The target is a cytochrome c domain-containing protein: MKTITKYLCVFLFILFTSNEILAQESTWKAPESANDLKNPFSGNTLAANKGKMIFRQTCVLCHGMKGDGTGGGGVSLNPKPANFLSKRVKDESDGALFWKMSQGNPPMASYKDIFSEDQRWQLVTYIRVLENQQ

The starting binder is a 74-residue minibinder: DEEEKKKKKFIEHLEQIAYMFETFGGGDEEAKKLAKEIRETAEDLKKNSDYKEVQKQQMKMIMKANKILEKMSQ

In silico complex, binder last:
């Protein structure tokens, strides 16, 4: 039969599956409108310290103590937990990060009913502290 | 069903966390007890639980797991 066509379809199928296997980082994007959300605690050390406490209670298992995405509870996740120290996350606005933790993306839960708006901003503020520590 | 797929991701994550404590918990009794609680919770959630309840229980177990990890690092 159409041997070349058959192998081309199999080859294309393998390329599609291989790309998904090789793409370990998240493609999750906040809507552009999230960039209009402004962090009321930007640069605020007290808010960052409050965010650190919340981060240790809820985020470390998956994102790691340093926020580099290497937490043991996230080892088997695909996509893997974000590395907050990466250029990609550093380039996201505070509003985008706030939106993402408010929305969730399974297996990451939505935090909007768990943490207040201020607490979610405090988390964002702490993530920026982690980025500045290295 | 899209919602069922999302619920499954939370429940599978719970099972992965339980596995982590069973395998790498070093025989710690709190880690063993939490792993058992997580597995029991995951099994209960497979029975007719709504989306909000699945998320709530997953977060509860994650917070307990983080607390144990913090103790073990001291």
């Amino acid at each position: 039969m159409k041997t070349i066509t058959k192998y081309l379809c199999v080859f294309l199928f393998i390329l599609f599956t291989s790309n998904e296997i090789l793409a370990q980082e998240s493609t999750w994007k906040a809507p552009e409108s999230a960039n209009d959300l402004k962090n009321p605690f930007s640069g605020n050390t007290l808010a960052a310290n409050k965010g650190k406490m919340i981060f240790r209670q809820t985020c470390v298992l998956c994102h790691g103590m340093k926020g580099d995405g290497t937490g043991g509870g996230g080892v088997s996740l695909n996509p893997k937990p974000a590395n907050f120290l990466s250029k990609r996350v550093k380039d996201e606005s505070d509003g985008a990060l706030f939106w993402k933790m408010s929305q969730g993306n399974p297996p990451m839960a939505s935090y909007k009913d768990i943490f207040s708006e201020d607490q979610r901003w405090q988390l964002v503020t702490y993530i920026r502290v982690l980025e500045n520590q290295q | 069903d899209e919602e069922e797929k999302k619920k499954k991701k939370f429940i599978e994550h719970l099972e992965q966390i339980a596995y982590m404590f069973e395998t790498f918990g070093g025989g710690d009794e709190e880690a063993k007890k939490l792993a058992k609680e997580i597995r029991e919770t995951a099994e209960d959630l497979k029975k007719n639980s709504d989306y909000k309840e699945v998320q709530k229980q997953q977060m509860k177990m994650i917070m307990k797991a983080n607390k144990i990890l913090e103790k073990m690092s001291q």

The site spanned target residues R56 to C62, G72 to L77, and the P106 to I114 loop. The binder's first helix lay along the target's P106, P107, S76 and L77, while its third ran from A109 and I114 toward Q57. Both met the target's L61. All structures and binding effects here were computed, not measured.

## Candidate 1

The F10W variant was predicted to lose much of its affinity. In the first helix, the binder's F10 had rested on the target's P106, P107 and A109. Tryptophan kept the prolines but lost A109, and the binder's Q55 let go of A109 and S110. The larger ring probably fitted this loop poorly.

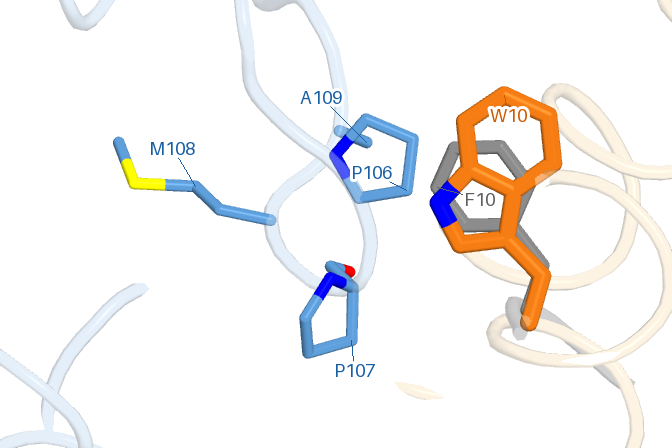
F10W beside target P106 to A109, with the old side chain gray, the new one orange and target residues blue. Only one of the repeated predictions is pictured each time, with dashes for its possible hydrogen bonds; only those that persist from model to model count as bonds in the text.

## Candidate 2

With K6W, M20R, K52R and E70I, the modelled complex seemed far more loosely bound. The binder's R52 gained a salt bridge to target D113, and I70 settled against target R56 and M65. But R20 traded methionine's packing on target L61 and G72 for a hydrogen bond to the G72 backbone. Losing that nonpolar cover may have outweighed the gains.

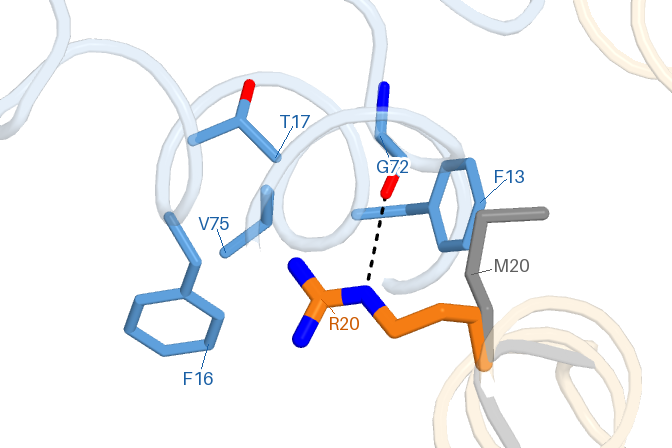
M20R with target F13, F16, T17, G72 and V75, the old binder laid onto the new pose.

## Candidate 3

By the model's reckoning, Q55E made a stronger binder, and it became the current lead. Like glutamine, this third-helix glutamate touched the target's A109 and hydrogen-bonded to the S110 backbone, but it also packed against S110. The binder's M59 shifted from target T58 to A109. A carboxylate is a good acceptor for a backbone NH, which may explain the gain.

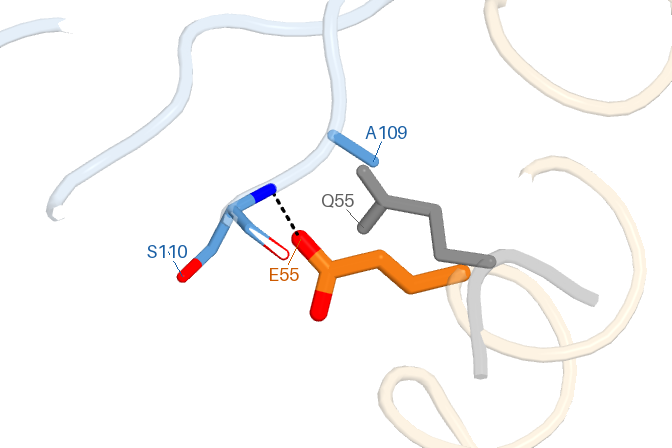
Q55E beside target A109 and S110.

## Candidate 4

Combining F10Q, Y51I, M59H and L69I was predicted to cost a great deal of affinity. The binder's Q10 lost target A109, while H59 left A109 and Y111 for T58 and F115, keeping I114. I51 and I69 made little or no contact. Two polar replacements on a largely nonpolar surface were plausible culprits, though neither was tried alone.

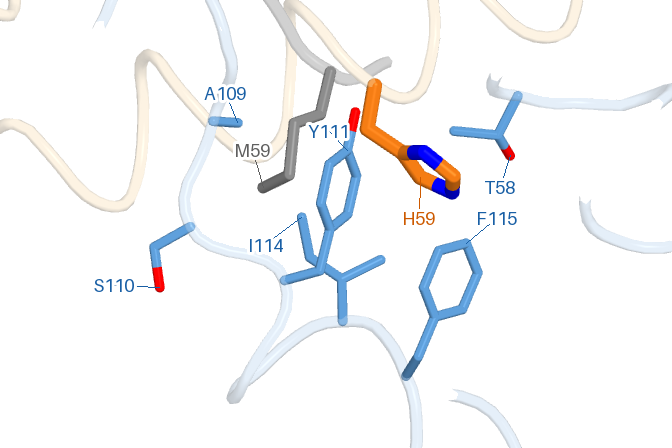
M59H among target T58, A109, S110, Y111, I114 and F115.

## Candidate 5

With K9H, I17T, Q58R and N66D, predicted binding was far looser, and no reliable pose emerged. In the lead, the binder's K9 touched target P106, I17 touched L61, and Q58 hydrogen-bonded to the P107 backbone. N66 bonded to the backbone of target Q57, T58 and L61. Aspartate lacks asparagine's donor group, so it may have been unable to keep that network.

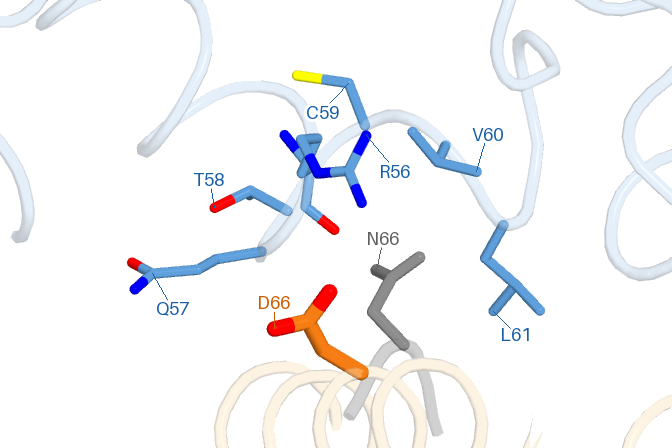
N66D near target R56 to L61, laid onto the earlier design's pose.

## Candidate 6

The model rated K5R about as good a binder as the current lead, which stayed. Neither residue at this first-helix position held a steady contact with the target, and the charge was unchanged.

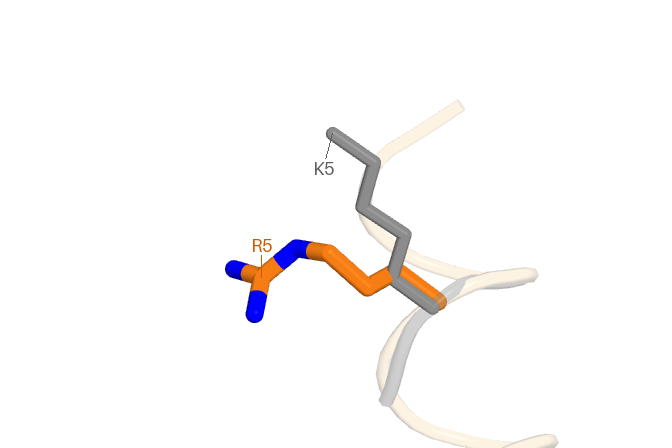
K5R, with no target residue close enough to draw.

## Candidate 7

The variant carrying K6F, K9M, G26M and E70S was predicted to lose affinity. The binder's F6 and M9 touched target P106 just as the lysines had, and loop position 26 stayed clear of the target. S70 gave up a salt bridge to target R56, and the binder's H13 slipped off P107. Greasier side chains apparently did not make up for those losses.

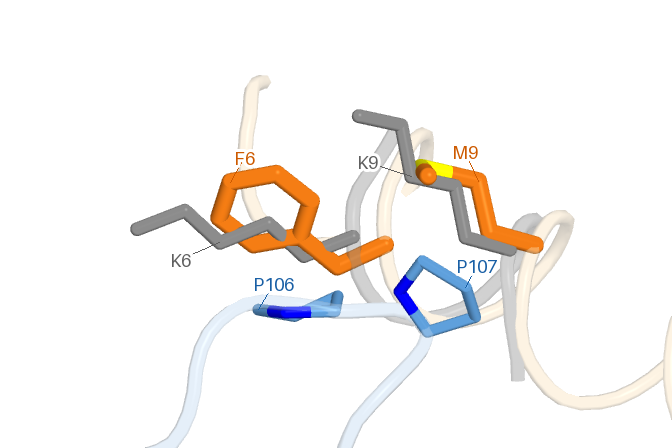
K9M and K6F beside target P106 and P107.

## Candidate 8

With F24M, Y51V, E55D and I62L, the computed complex seemed much looser, and the binder's placement was uncertain. The lead's F24 and Y51 made little or no target contact, but E55 held the target's S110 and I62 lay on L61. Aspartate may have been too short to reach, or leucine the wrong shape.

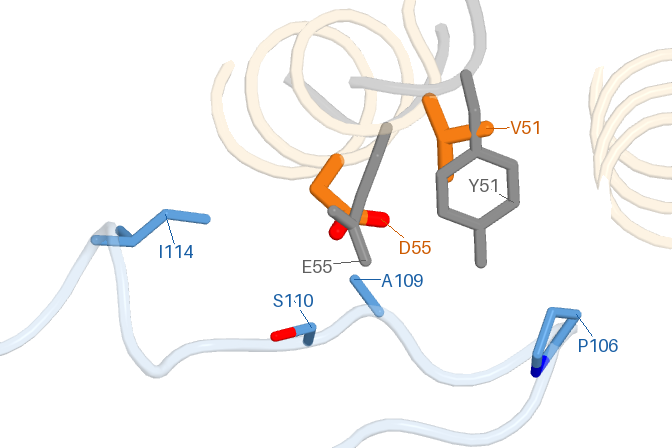
E55D and Y51V near target P106, A109, S110 and I114.

## Candidate 9

E2Q, K6N, E40K and M59I together gave a stronger binder by the model's reckoning, and this became the current lead. The binder's I59 covered target A109, Y111 and I114, as methionine had. N6 kept target P106, K9 added P107, and positions 2 and 40 made no steady contact. The stiffer isoleucine may have helped, but contacts changed little and no single mutation could be credited.

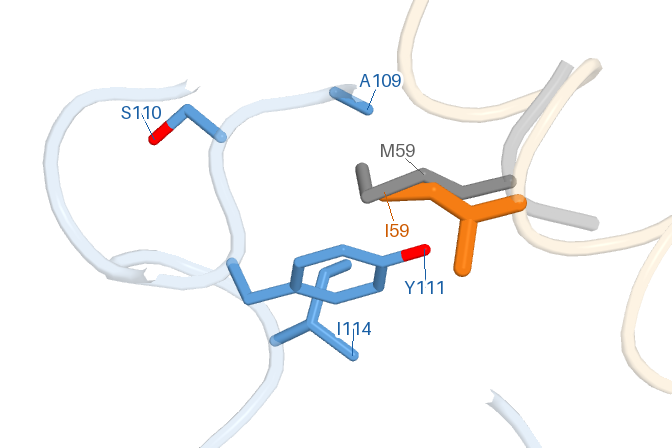
M59I against target A109, S110, Y111 and I114.

## Candidate 10

The K52R, E55K, L69E and E70G variant was expected to lose affinity heavily. The binder's salt bridges from position 52 to target D113 and from 70 to R56 both vanished, and K55 lost the hold on A109 and S110. E69 only grazed target L61, as leucine had. The third helix seemed to have shed polar anchors at both ends.

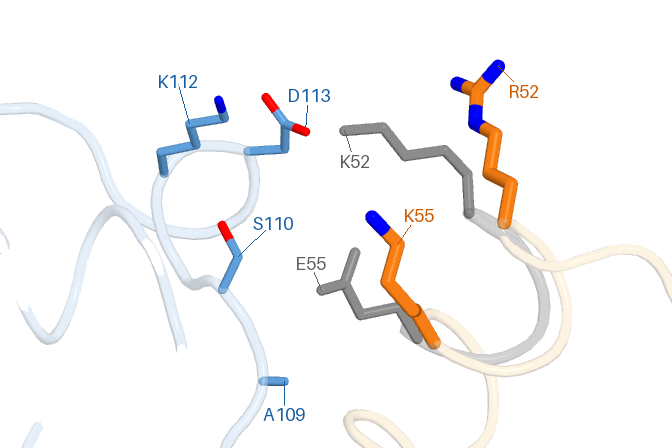
E55K and K52R near target A109, S110, K112 and D113.

## Candidate 11

With F10W, M20T, I62L and N66D, modelled binding was far looser, with no trustworthy pose. The binder's original M20, I62 and N66 had all touched target L61, so this changed much of its surroundings at once. F10W had also been predicted to weaken binding alone, so the others' share was unclear.

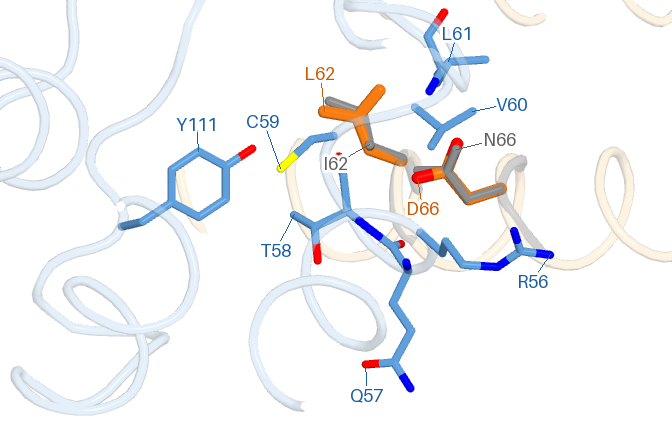
N66D and I62L near target R56 to L61 and Y111, laid onto the earlier design's pose.

## Candidate 12

The model judged F10Y roughly equal to the current lead, and it was not carried forward. Tyrosine kept all three target partners, P106, P107 and A109, although the binder's K9 lost P107. Set beside tryptophan, this suggested that a single six-membered ring suited the spot, with or without a hydroxyl.

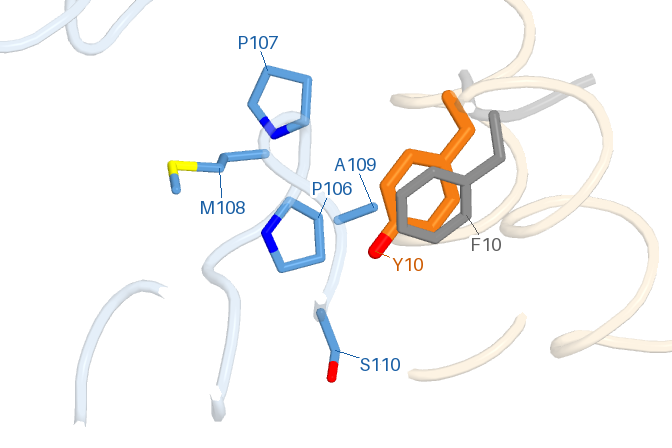
F10Y beside target P106 to S110.

## Candidate 13

N6W, K9Y, Q16T and I62Q were together predicted to reduce affinity sharply. The binder's W6 and Y9 kept the same proline contacts, and T16 hydrogen-bonded to target S76. Q62 still touched target L61 and bonded to Y111 and the T58 backbone, but the binder's Q58 lost its bond to P107. The new bonds may not have repaid the cost of putting a polar group between nonpolar surfaces.

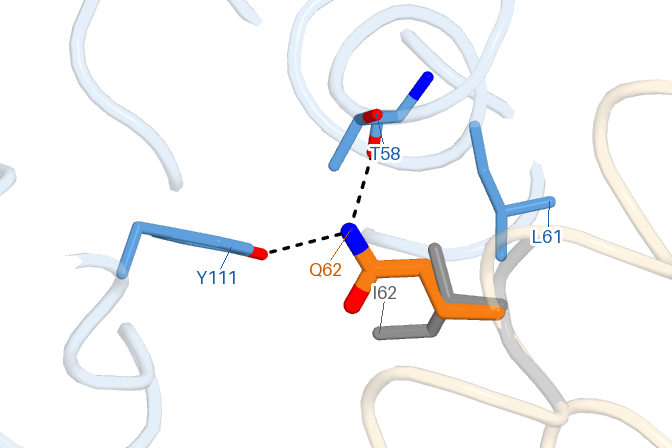
I62Q among target T58, L61 and Y111.

## Candidate 14

With N6F, K9L, Q16F and I59Y, the complex seemed far more loosely bound in the model, which could not place it confidently. The lead's N6 and K9 had met the target's prolines, and Q16 its S76. Tyrosine may have been too bulky where I59 had fitted against target A109, Y111 and I114.

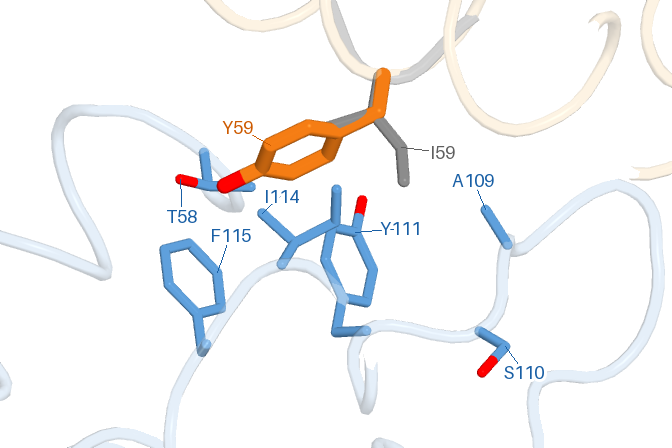
I59Y near target T58, A109 to Y111, I114 and F115, laid onto the earlier design's pose.

## Candidate 15

By the model's reckoning, K52N, E55I, A65V and N66T made a much weaker binder, without a dependable pose. These mutations replaced the binder's polar partners for target D113, S110 and the Q57, T58 and L61 backbone, and enlarged an alanine lying against L61. Any of them could have contributed.

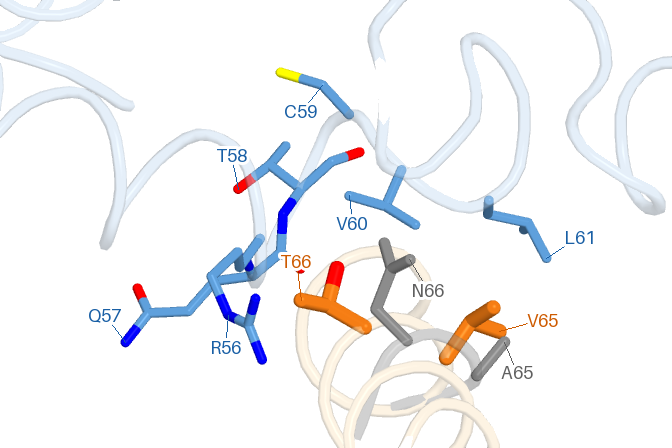
N66T and A65V near target R56 to L61, laid onto the earlier design's pose.

## Candidate 16

The F10M, Q16F, I17S and I59A variant was predicted to lose much affinity, and its pose was unresolved. Besides replacing the binder's contact with target S76, it removed the ring on the prolines and shrank the isoleucines covering target L61 and I114. Too little nonpolar packing probably remained.

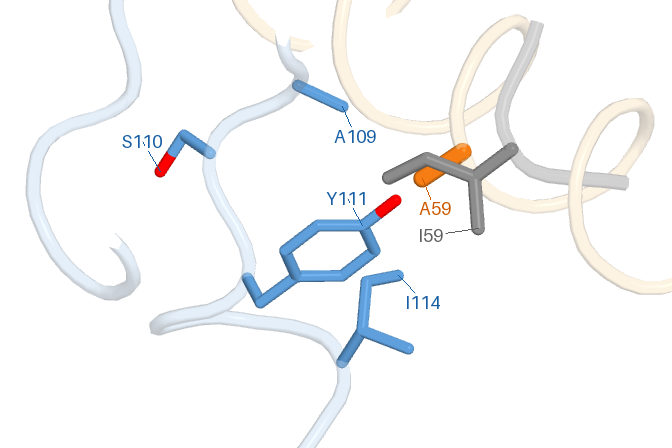
I59A near target A109, S110, Y111 and I114.

## Candidate 17

With Q16I, the modelled complex seemed about as tightly bound, and the lead stayed. The binder's glutamine had rested on target S76, whereas isoleucine only brushed G73, S76 and L77. That first-helix contact apparently contributed little.

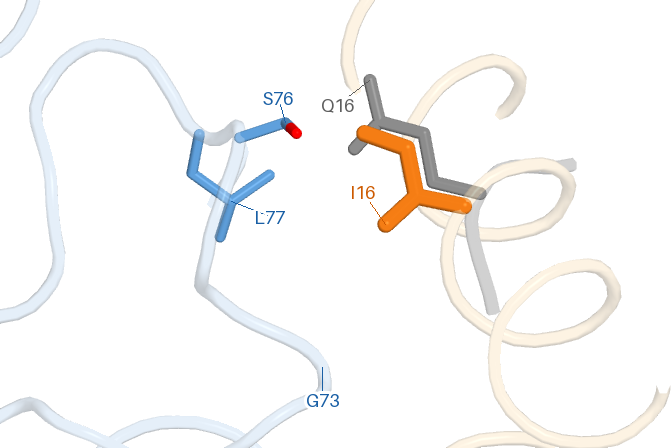
Q16I near target G73, S76 and L77.

## What this target wants

The best design was candidate 9, carrying E2Q, K6N, E40K, Q55E and M59I: DQEEKNKKKFIEHLEQIAYMFETFGGGDEEAKKLAKEIRKTAEDLKKNSDYKEVEKQQIKMIMKANKILEKMSQ

It was predicted to bind far better than the start, with a confidently modelled interface.

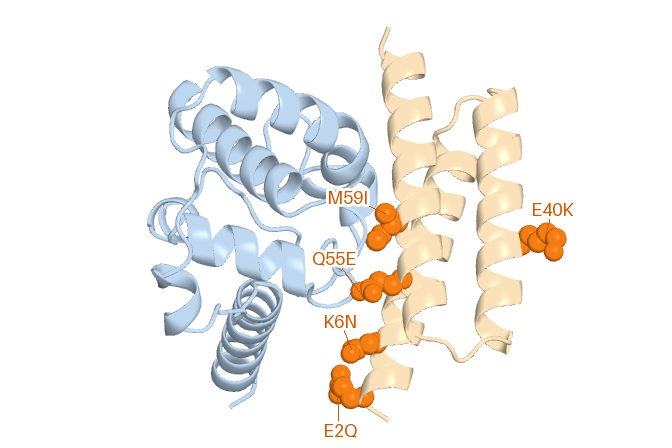
The final complex, target pale blue and binder pale orange, with side chains that differ from the start as orange spheres.

The predictions favored nonpolar cover on three target patches. The P106, P107 and A109 patch took phenylalanine or tyrosine at binder position 10. Target L61 was surrounded by the binder's I17, M20, I62 and A65. The A109, Y111 and I114 patch took a medium-sized nonpolar residue at 59, isoleucine in the best design.

Around these, the predictions favored polar side chains that reach the target's backbone: glutamate at 55, the only mutation to help on its own, along with H13, Q58 and N66. The binder's K52 and E70 added salt bridges to target D113 and R56. Positions 5 and 16 each tolerated a substitution.

The clearest thing to avoid was tryptophan at 10. Predictions also went against polar residues at 17, 20 or 62, rings or alanine at 59, and replacing E55 or N66, though those mutations came only in groups. Extra hydrogen bonds did not rescue variants that gave up nonpolar side chains in the core of the interface.